# An antibody Fv against a yeast glutaredoxin-like protein

A surface that mixes charged and hydrophobic side chains poses a chemical problem: a binder must displace water from both, yet compensate every charge it buries. This site on a glutaredoxin-like protein from Saccharomyces combines helical glutamates, aspartates and lysines with nonpolar strand residues and polar loops.

Target sequence: MSRIIFRSIHTSRILLHDARIKLTFFSKPNCGLCDQAKEVVDDVFERKEFHDKGILLEIVNINDRRNAKWWKEYCFDIPVLHIEKVDDPRSCTKILHFLEEEDISNKIRRLQSK

Starting antibody variable domains: VH: QVQLQESGPGLVKPSETLSLTCTVSGGFDPDKPLKWGWIRQPPGKGLEWIGSIYTDGRTNYNPSLKSRVTISVDTSKNQFSLKMNSMTAADTAVYYCARVRPQRVDTTTPRTSDYFAYWGQGTLVTVSS VL: QSALTQPPSVSGAPGQRVAISCTGSSAEIGPDNFVHWYQQLPRTAPKLLIYGNSFRASGVPDRFSGSQSGTSASLVITGLQPEDEADYFCQSYVTSSQTAVFGTGTKVTVL

Structure prediction before any mutation:
Amino acid sequence: MSRIIFRSIHTSRILLHDARIKLTFFSKPNCGLCDQAKEVVDDVFERKEFHDKGILLEIVNINDRRNAKWWKEYCFDIPVLHIEKVDDPRSCTKILHFLEEEDISNKIRRLQSK
Amino acid sequence: QVQLQESGPGLVKPSETLSLTCTVSGGFDPDKPLKWGWIRQPPGKGLEWIGSIYTDGRTNYNPSLKSRVTISVDTSKNQFSLKMNSMTAADTAVYYCARVRPQRVDTTTPRTSDYFAYWGQGTLVTVSS
Amino acid sequence: QSALTQPPSVSGAPGQRVAISCTGSSAEIGPDNFVHWYQQLPRTAPKLLIYGNSFRASGVPDRFSGSQSGTSASLVITGLQPEDEADYFCQSYVTSSQTAVFGTGTKVTVL
């Protein structure tokens, strides 16, 4: 394997090392607190500092049979938000029940500075 | 909480240009790129999106109207505007301004599916000689 | 510009369930194209009801629910009330062309 091939792979890996941040929003249908919390998450994504930064959002319906592990973990705690680096699951922080825009923003900023 | 108010003439002659303005109460939020839209509804008919604008001036237009539509924003006046050239009787409609919000749709890309979160009350524009 | 297909009307008695379908092409409704819903009471502006397929806007009663599957979406009203008599529009957003597309509209009549 030539160094040119490894340099191309390393270049792709360096581009993928953009420290992308992923928010995972755990909810269920017909959940008023979840509806309220989702609006707060959307407000964060509209912020100028985050809007074009490639921050990802996953929405997990804990009532879906494919998500039985998340139902077991969070059925009494929803809404729940995870905030983590895509490449580092150990960086995950959690917010339960009540989401606030500035708290979420601060947690994102902390991950961006690492 | 966001309030939007359309203003402009209620009557436009055929072939002339419509000019409408939407005033955003409370002004534009300096911390958000905020997106705004124009939608119209002919009497007794459905809704048609005309176009949208960010406060930084980026625009998207309905392809069927793009050749005769211009949307602009004046942040110092807390307003955005619609101009539509070559008006005909088919353009008679209620014109709405609205706040546009993004909805993220994909876990692997930051693509959005935009929606109209708040609407003005609408203003009827009649095209008649 | 094409419109999403909705039934022109549906009806139900108070307390009953009604459902409104919204269908489009795969470019209009699919994994990258969430569906939003608006209520328009007579002689008023549309009001956001559901966004992102299933999230209720602030102040919307929990008897309203939305879902999406394949190239179709559905708005369901349970416990139908007289004040629910209105026109209902779905809307998608084609991400590749950054264009909004509304449905043809459905009149809900409460019997």

Structures and effects on binding are all computed from a model's assessment of the interface, and none is measured. Numbering is sequential along each chain and follows no antibody scheme. Each mutant is compared with the template, meaning the best design so far.

## The heavy-chain loops and their light-chain neighbors

The first mutant changes heavy-chain arginine 104 to serine and threonine 108 to tyrosine, both in CDR-H3. Predicted affinity falls sharply. In the template, Arg104 lies against the target's Phe45 and Leu57 and hydrogen-bonds to the His51 backbone, while the Thr108 backbone bonds to target Arg20. The mutant cannot be placed reliably, so its contacts offer no explanation.

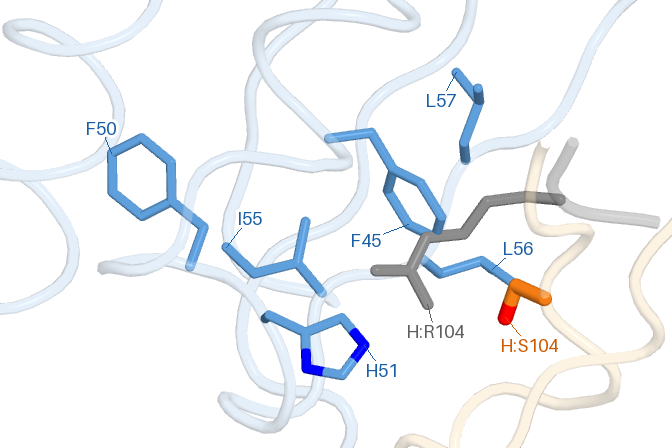
Heavy-chain arginine 104 to serine near target Phe45, His51 and Leu57, with the old side chain gray, the new one orange and target residues blue. Throughout, dashed lines are the polar contacts of just the one model drawn; the text goes by what most predictions agree on, which may be fewer bonds.

Changing heavy-chain lysine 32 to tyrosine, in CDR-H1, is predicted to be tolerated, without gain, and the template stays. Both side chains rest on the target's Glu46 and Arg47. A hydrogen bond replaces the salt bridge to target Glu101, suggesting that a neutral donor suffices here.

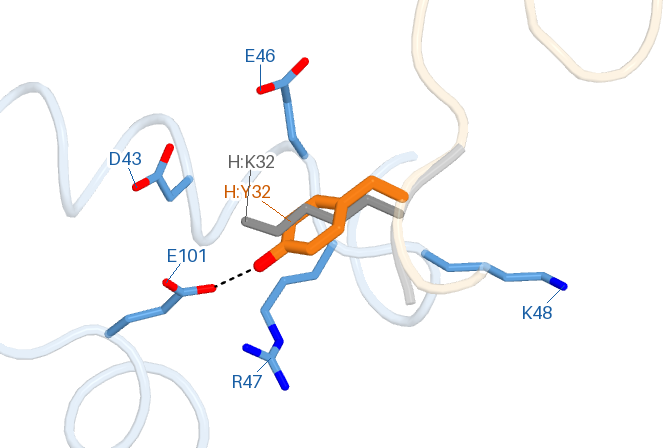
Heavy-chain lysine 32 to tyrosine beside target Glu46, Arg47 and Glu101.

Swapping heavy-chain leucine 34 to isoleucine and tyrosine 54 to serine, with light-chain phenylalanine 55 to tyrosine, is predicted to be severely damaging. Residue 34 only grazes target Glu46 either way, but Ser54, in CDR-H2, loses the ring's contact with target His51. In CDR-L2, Tyr55 keeps target Ile59 and bonds to Ser27 but gives up Phe25 and Lys38. Lost packing in either loop could be responsible.

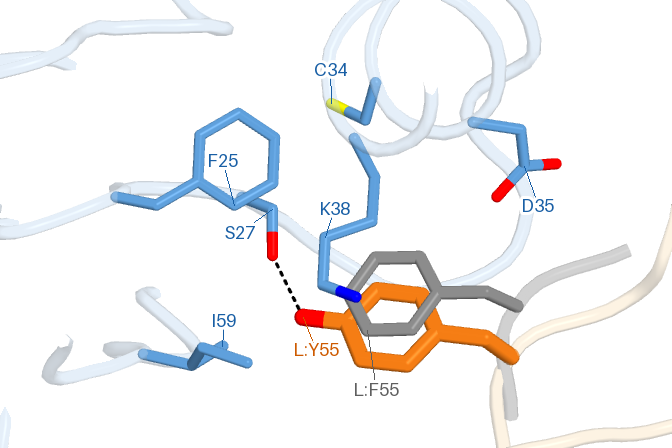
Light-chain phenylalanine 55 to tyrosine near target Phe25, Ser27, Lys38 and Ile59.

With heavy-chain aspartate 31 to glutamine and glutamine 103 to isoleucine, plus light-chain serine 58 to tyrosine, the complex is predicted to be greatly destabilized. Originally, Asp31 pairs backbone to backbone with target Lys48, Gln103 hydrogen-bonds to target Lys38, and Ser58 skims target Glu39. Isoleucine's side chain cannot hydrogen-bond, but without a dependable pose the cause remains open.

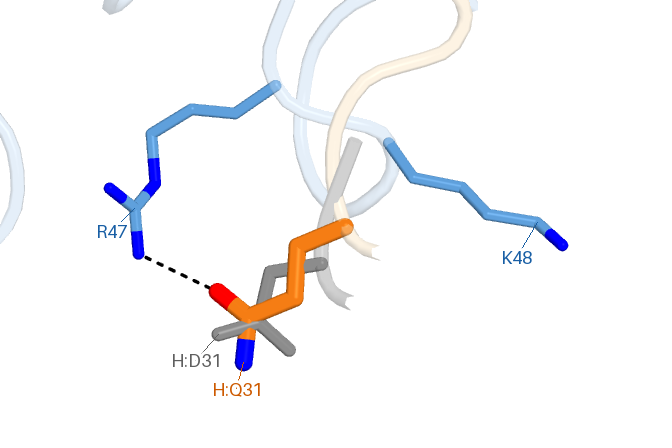
Heavy-chain aspartate 31 to glutamine beside target Arg47 and Lys48.

Heavy-chain proline 33 to isoleucine, together with threonine 109 to arginine, is predicted to be advantageous, and this mutant becomes the template. Ile33 preserves CDR-H1's packing on target Lys48 and His51 and adds a backbone-to-backbone hydrogen bond with Glu46. Proline lacks an amide hydrogen, so replacing it plausibly frees a donor. Arg109 merely brushes target Arg20 and Leu56, though its contribution cannot be separated.

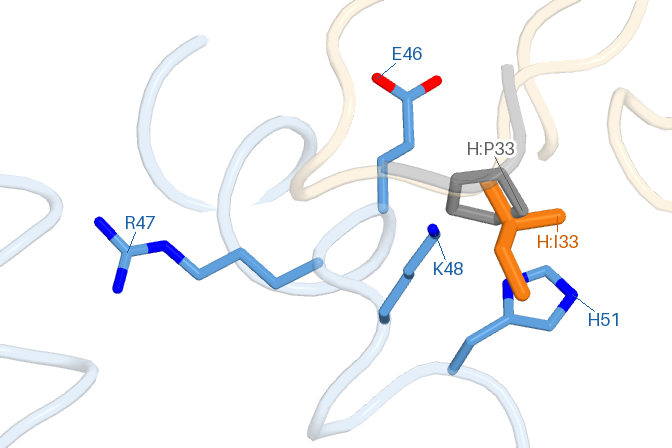
Heavy-chain proline 33 to isoleucine beside target Glu46, Lys48 and His51.

The next mutant combines heavy-chain arginine 58 to phenylalanine with light-chain phenylalanine 34 to leucine and arginine 56 to lysine. Predicted affinity is essentially unchanged, and the swaps are not kept. Phe58 trades polar links with target His51 and Asp52 for packing on His10, while Leu34 loses a marginal touch on target Ile59. Lys56 keeps hydrogen bonds to target Asn30 and Asp35 but not the Asp35 salt bridge. Gains and losses may cancel.

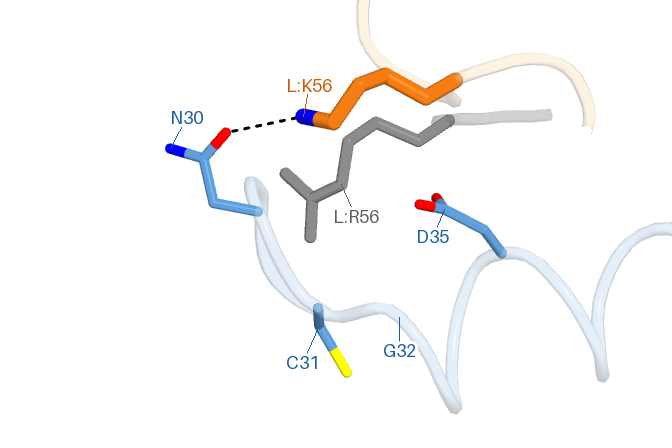
Light-chain arginine 56 to lysine near target Asn30 and Asp35.

## CDR-H3 across helix and strand

Heavy-chain arginine 101 to tyrosine, paired with proline 110 to leucine, makes predicted affinity fall steeply. Arg101 forms salt bridges with the target's Glu39, Asp43 and Glu46, whereas Tyr101 hardly reaches Asp42 and Glu46. The bond from heavy-chain Gln103 to target Lys38 also disappears. Since Leu110 still sits on target Gly54, the lost charge is the likelier cause.

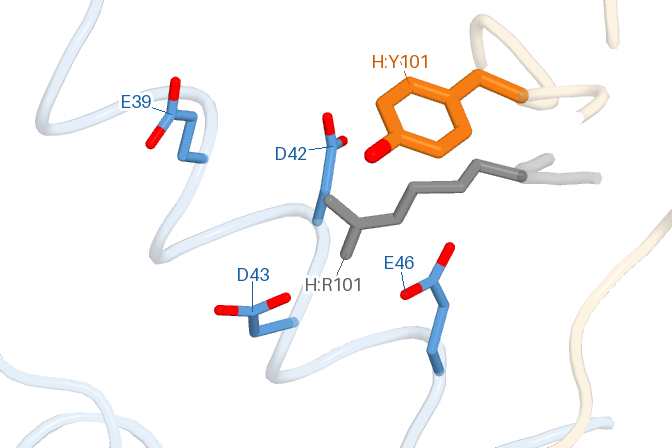
Heavy-chain arginine 101 to tyrosine facing target Glu39, Asp42, Asp43 and Glu46.

On its own, heavy-chain arginine 104 to aspartate is predicted to destabilize the complex. Arginine's long side chain covers target Phe45 and Leu57, which aspartate scarcely touches. The pose shifts, and CDR-H2 loses contacts with target His51 and Asp52. A short carboxylate appears poorly suited to this nonpolar patch.

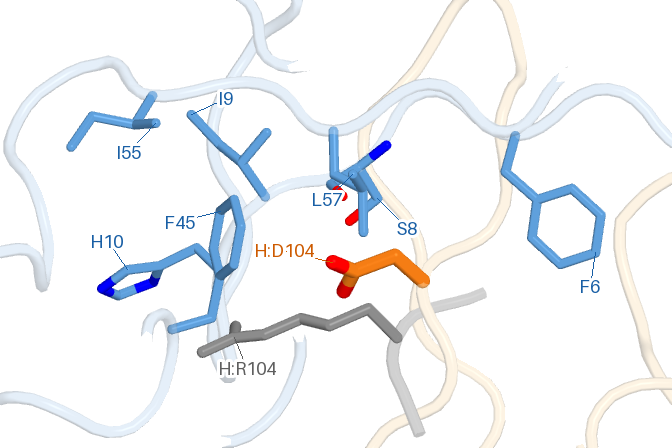
Heavy-chain arginine 104 to aspartate near target Phe6, Ser8, Phe45 and Leu57.

Three CDR-H3 swaps, heavy-chain glutamine 103 to methionine, arginine 104 to tyrosine and tyrosine 115 to asparagine, are together predicted to be damaging. Tyr104 still covers target Phe45 and Leu57, but Met103 leans on target Lys38 without the hydrogen bond, and Asn115 loses a faint contact with target Asp42. Retaining that packing does not protect this combination.

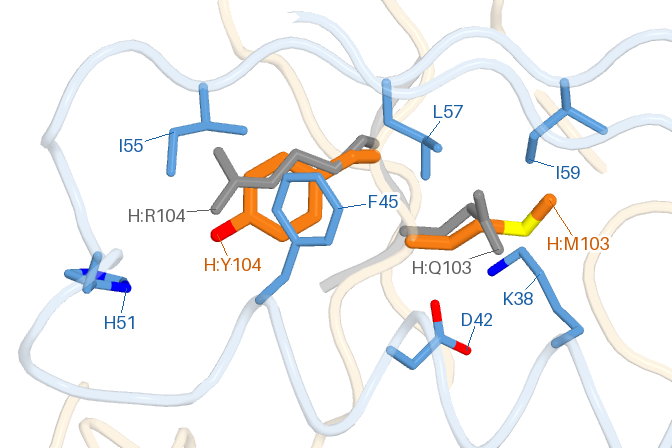
Heavy-chain arginine 104 to tyrosine and glutamine 103 to methionine near target Lys38, Phe45 and Leu57.

When heavy-chain isoleucine 33 to histidine and arginine 104 to phenylalanine accompany light-chain tyrosine 51 to glutamine, predicted affinity falls. His33 reproduces isoleucine's contacts, including the backbone bond. Phe104 holds target Phe45 but not Leu57, and framework residue Gln51 gives up tyrosine's packing on target Lys38 and hydrogen bond to Glu39. CDR-H2 also loses its contacts with target His51 and Asp52, leaving several possible causes.

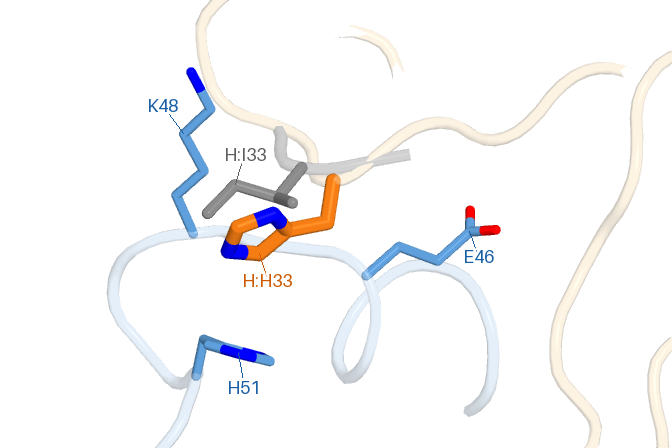
Heavy-chain isoleucine 33 to histidine beside target Glu46, Lys48 and His51.

## CDR-L2 and the target's strands

Light-chain phenylalanine 55 to tyrosine, now made alone, is predicted to destabilize the complex. The ring keeps target Phe25 and Lys38, adds Asp35 and hydrogen-bonds to Ser27, but leaves Ile59. The new polar contact apparently fails to repay the altered hydrophobic fit.

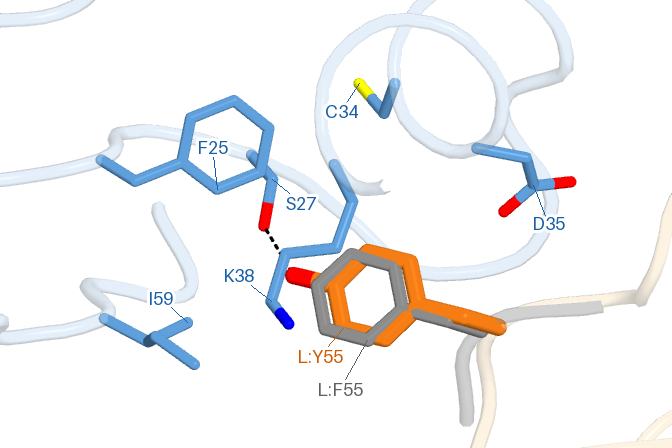
Light-chain phenylalanine 55 to tyrosine among target Phe25, Ser27, Asp35, Lys38 and Ile59.

Predicted affinity rises with heavy-chain aspartate 106 to leucine, which is carried into the template. Aspartate makes only glancing contact with target Leu56 and Leu57, while leucine settles against Leu56 and Glu58. Heavy-chain Arg104 gains a bond to the target's Ile55 backbone, and Thr108 loses its bond to target Arg20. A nonpolar side chain probably suits this strand because it buries surface without dehydrating a charge.

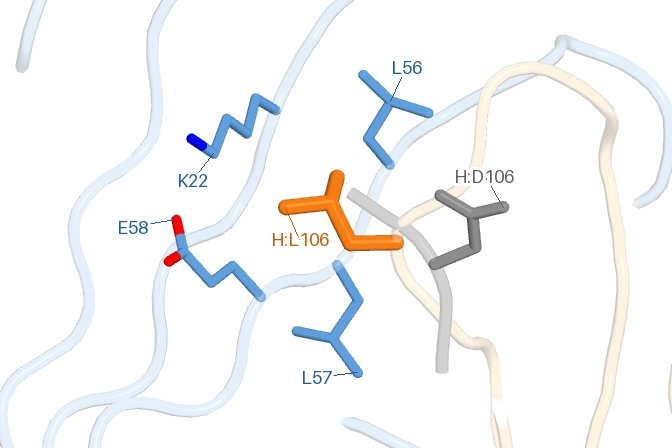
Heavy-chain aspartate 106 to leucine beside target Leu56, Leu57 and Glu58.

Changing light-chain phenylalanine 55 to isoleucine and arginine 56 to leucine is predicted to be damaging. Ile55 retains target Ile59 but loses Phe25, Ser27 and Lys38. Leu56 of the light chain forfeits arginine's bonds to target Asn30 and Asp35 and only skims Pro29. Hydrophobicity alone seems no substitute for a broad ring and a polar donor.

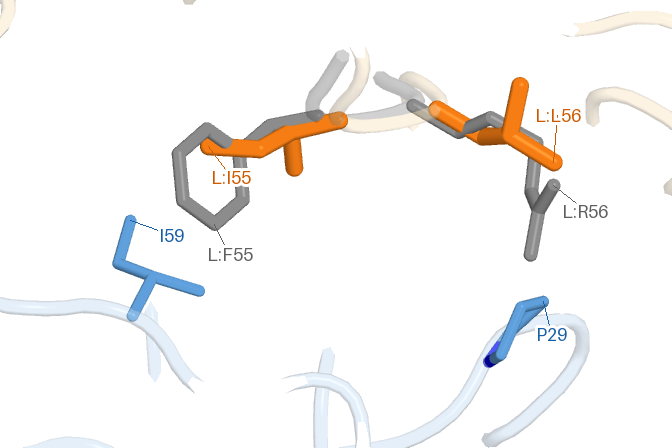
Light-chain phenylalanine 55 to isoleucine and arginine 56 to leucine near target Pro29 and Ile59, with the old binder overlaid on the new pose.

## Loop contacts around the acidic helix

Heavy-chain arginine 58 to serine, proline 102 to lysine and glutamine 103 to histidine are jointly predicted to stabilize the complex, and all enter the template. His103 maintains the hydrogen bond to target Lys38, and Lys102 lightly touches target Asp42. Ser58 surrenders arginine's links to target His51 and Asp52, while heavy-chain Tyr54 and Asp56 engage target His10. Asp56 thereby leaves the like-charged target Asp52, and heavy-chain Leu106 gains packing on target Phe45. This rearrangement may explain the benefit, but no single swap can be credited.

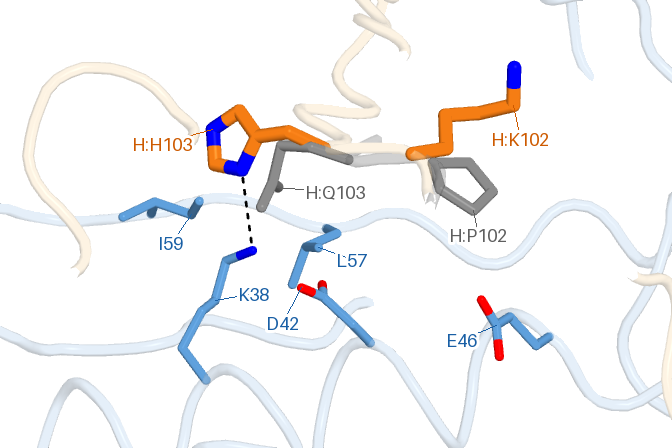
Heavy-chain glutamine 103 to histidine and proline 102 to lysine near target Lys38, Asp42 and Glu46.

With heavy-chain leucine 106 to serine and light-chain serine 58 to valine, predicted affinity falls. Ser106 keeps target Leu56 and the backbone pairing with Leu57, even adding a hydrogen bond, but no longer packs on Phe45 or Leu57. Val58 gains packing on target Asp35, Gln36 and Glu39, while CDR-H2 releases target His10. The result fits a preference for leucine at 106, although valine against acidic residues may also cost.

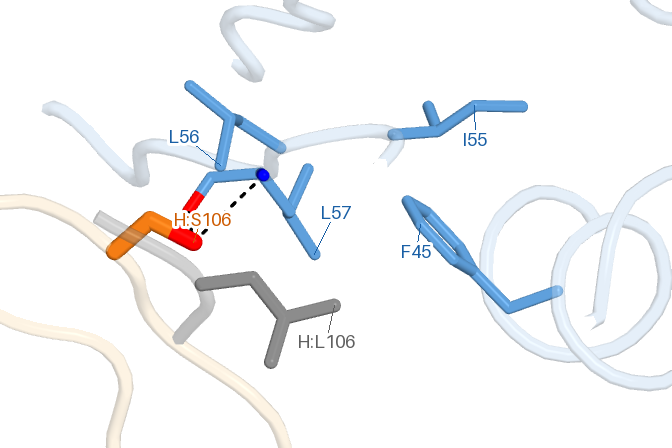
Heavy-chain leucine 106 to serine near target Phe45, Leu56 and Leu57.

The single swap of light-chain phenylalanine 55 to asparagine is predicted to be damaging. The small amide makes no lasting contact where the ring spans target Phe25, Lys38 and Ile59, and light-chain Arg56 loses its backbone bond to target Asp35. As with tyrosine and isoleucine, part or all of phenylalanine's footprint goes uncovered.

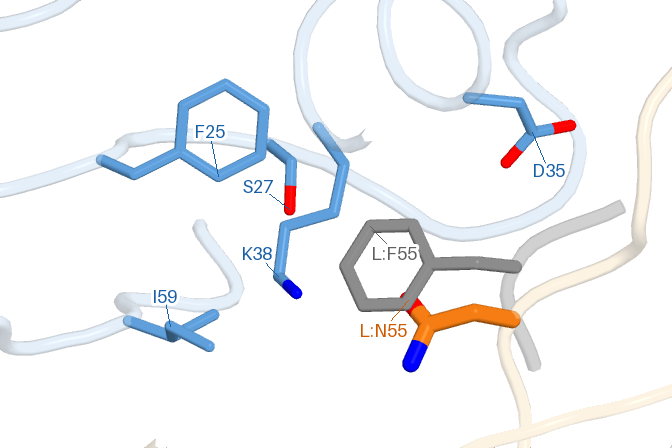
Light-chain phenylalanine 55 to asparagine near target Phe25, Lys38 and Ile59.

Heavy-chain arginine 101 to glutamate is predicted to destabilize the complex severely. The salt bridges to target Glu39, Asp43 and Glu46 vanish, and the new carboxylate lies close to Glu46. Repulsion probably compounds the loss of attraction also seen with tyrosine.

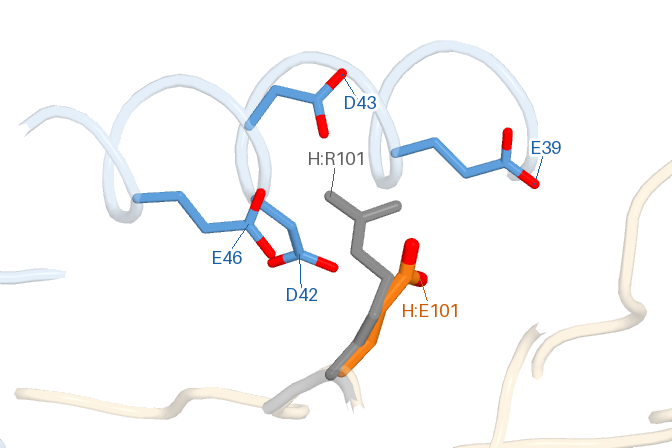
Heavy-chain arginine 101 to glutamate facing target Glu39, Asp43 and Glu46.

## What the target wants from a binder

The best design carries heavy-chain Ile33, Ser58, Lys102, His103, Leu106 and Arg109, with the light chain unchanged. Its interface is modelled with confidence, and its predicted affinity is far above that of the starting design.

Final sequences: VH: QVQLQESGPGLVKPSETLSLTCTVSGGFDPDKILKWGWIRQPPGKGLEWIGSIYTDGSTNYNPSLKSRVTISVDTSKNQFSLKMNSMTAADTAVYYCARVRKHRVLTTRPRTSDYFAYWGQGTLVTVSS VL: QSALTQPPSVSGAPGQRVAISCTGSSAEIGPDNFVHWYQQLPRTAPKLLIYGNSFRASGVPDRFSGSQSGTSASLVITGLQPEDEADYFCQSYVTSSQTAVFGTGTKVTVL

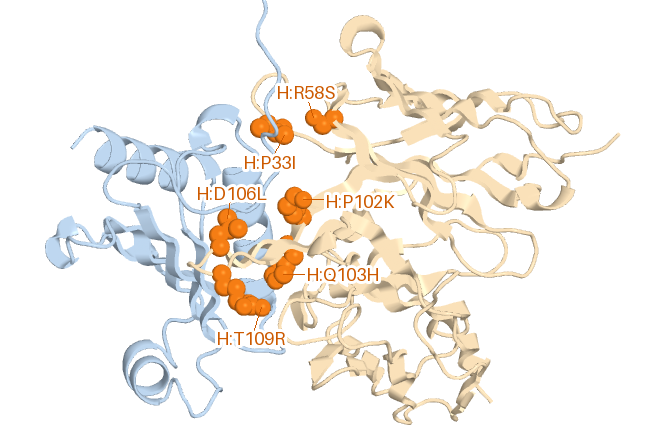
The final complex, with the target pale blue, the binder pale orange and side chains that differ from the start as orange spheres.

The predictions favor positive charge against the acidic helix, above all heavy-chain Arg101, with Arg99 also pairing with target Glu46. Over the target's Phe45, Leu56 and Leu57, they favor leucine at heavy-chain 106 and arginine at 104. Light-chain 55 does best as phenylalanine, spanning target Phe25, Lys38 and Ile59.

More tentatively, since the evidence comes from combined swaps, they favor a free backbone amide at heavy-chain 33, a hydrogen-bonding partner for target Lys38 at heavy-chain 103, and arginine or lysine at light-chain 56. Heavy-chain 32 accepts either lysine or tyrosine. The models argue against removing the positive charge at heavy-chain 101, placing carboxylates at 104 or 106, and trading snug hydrophobic packing for an extra hydrogen bond.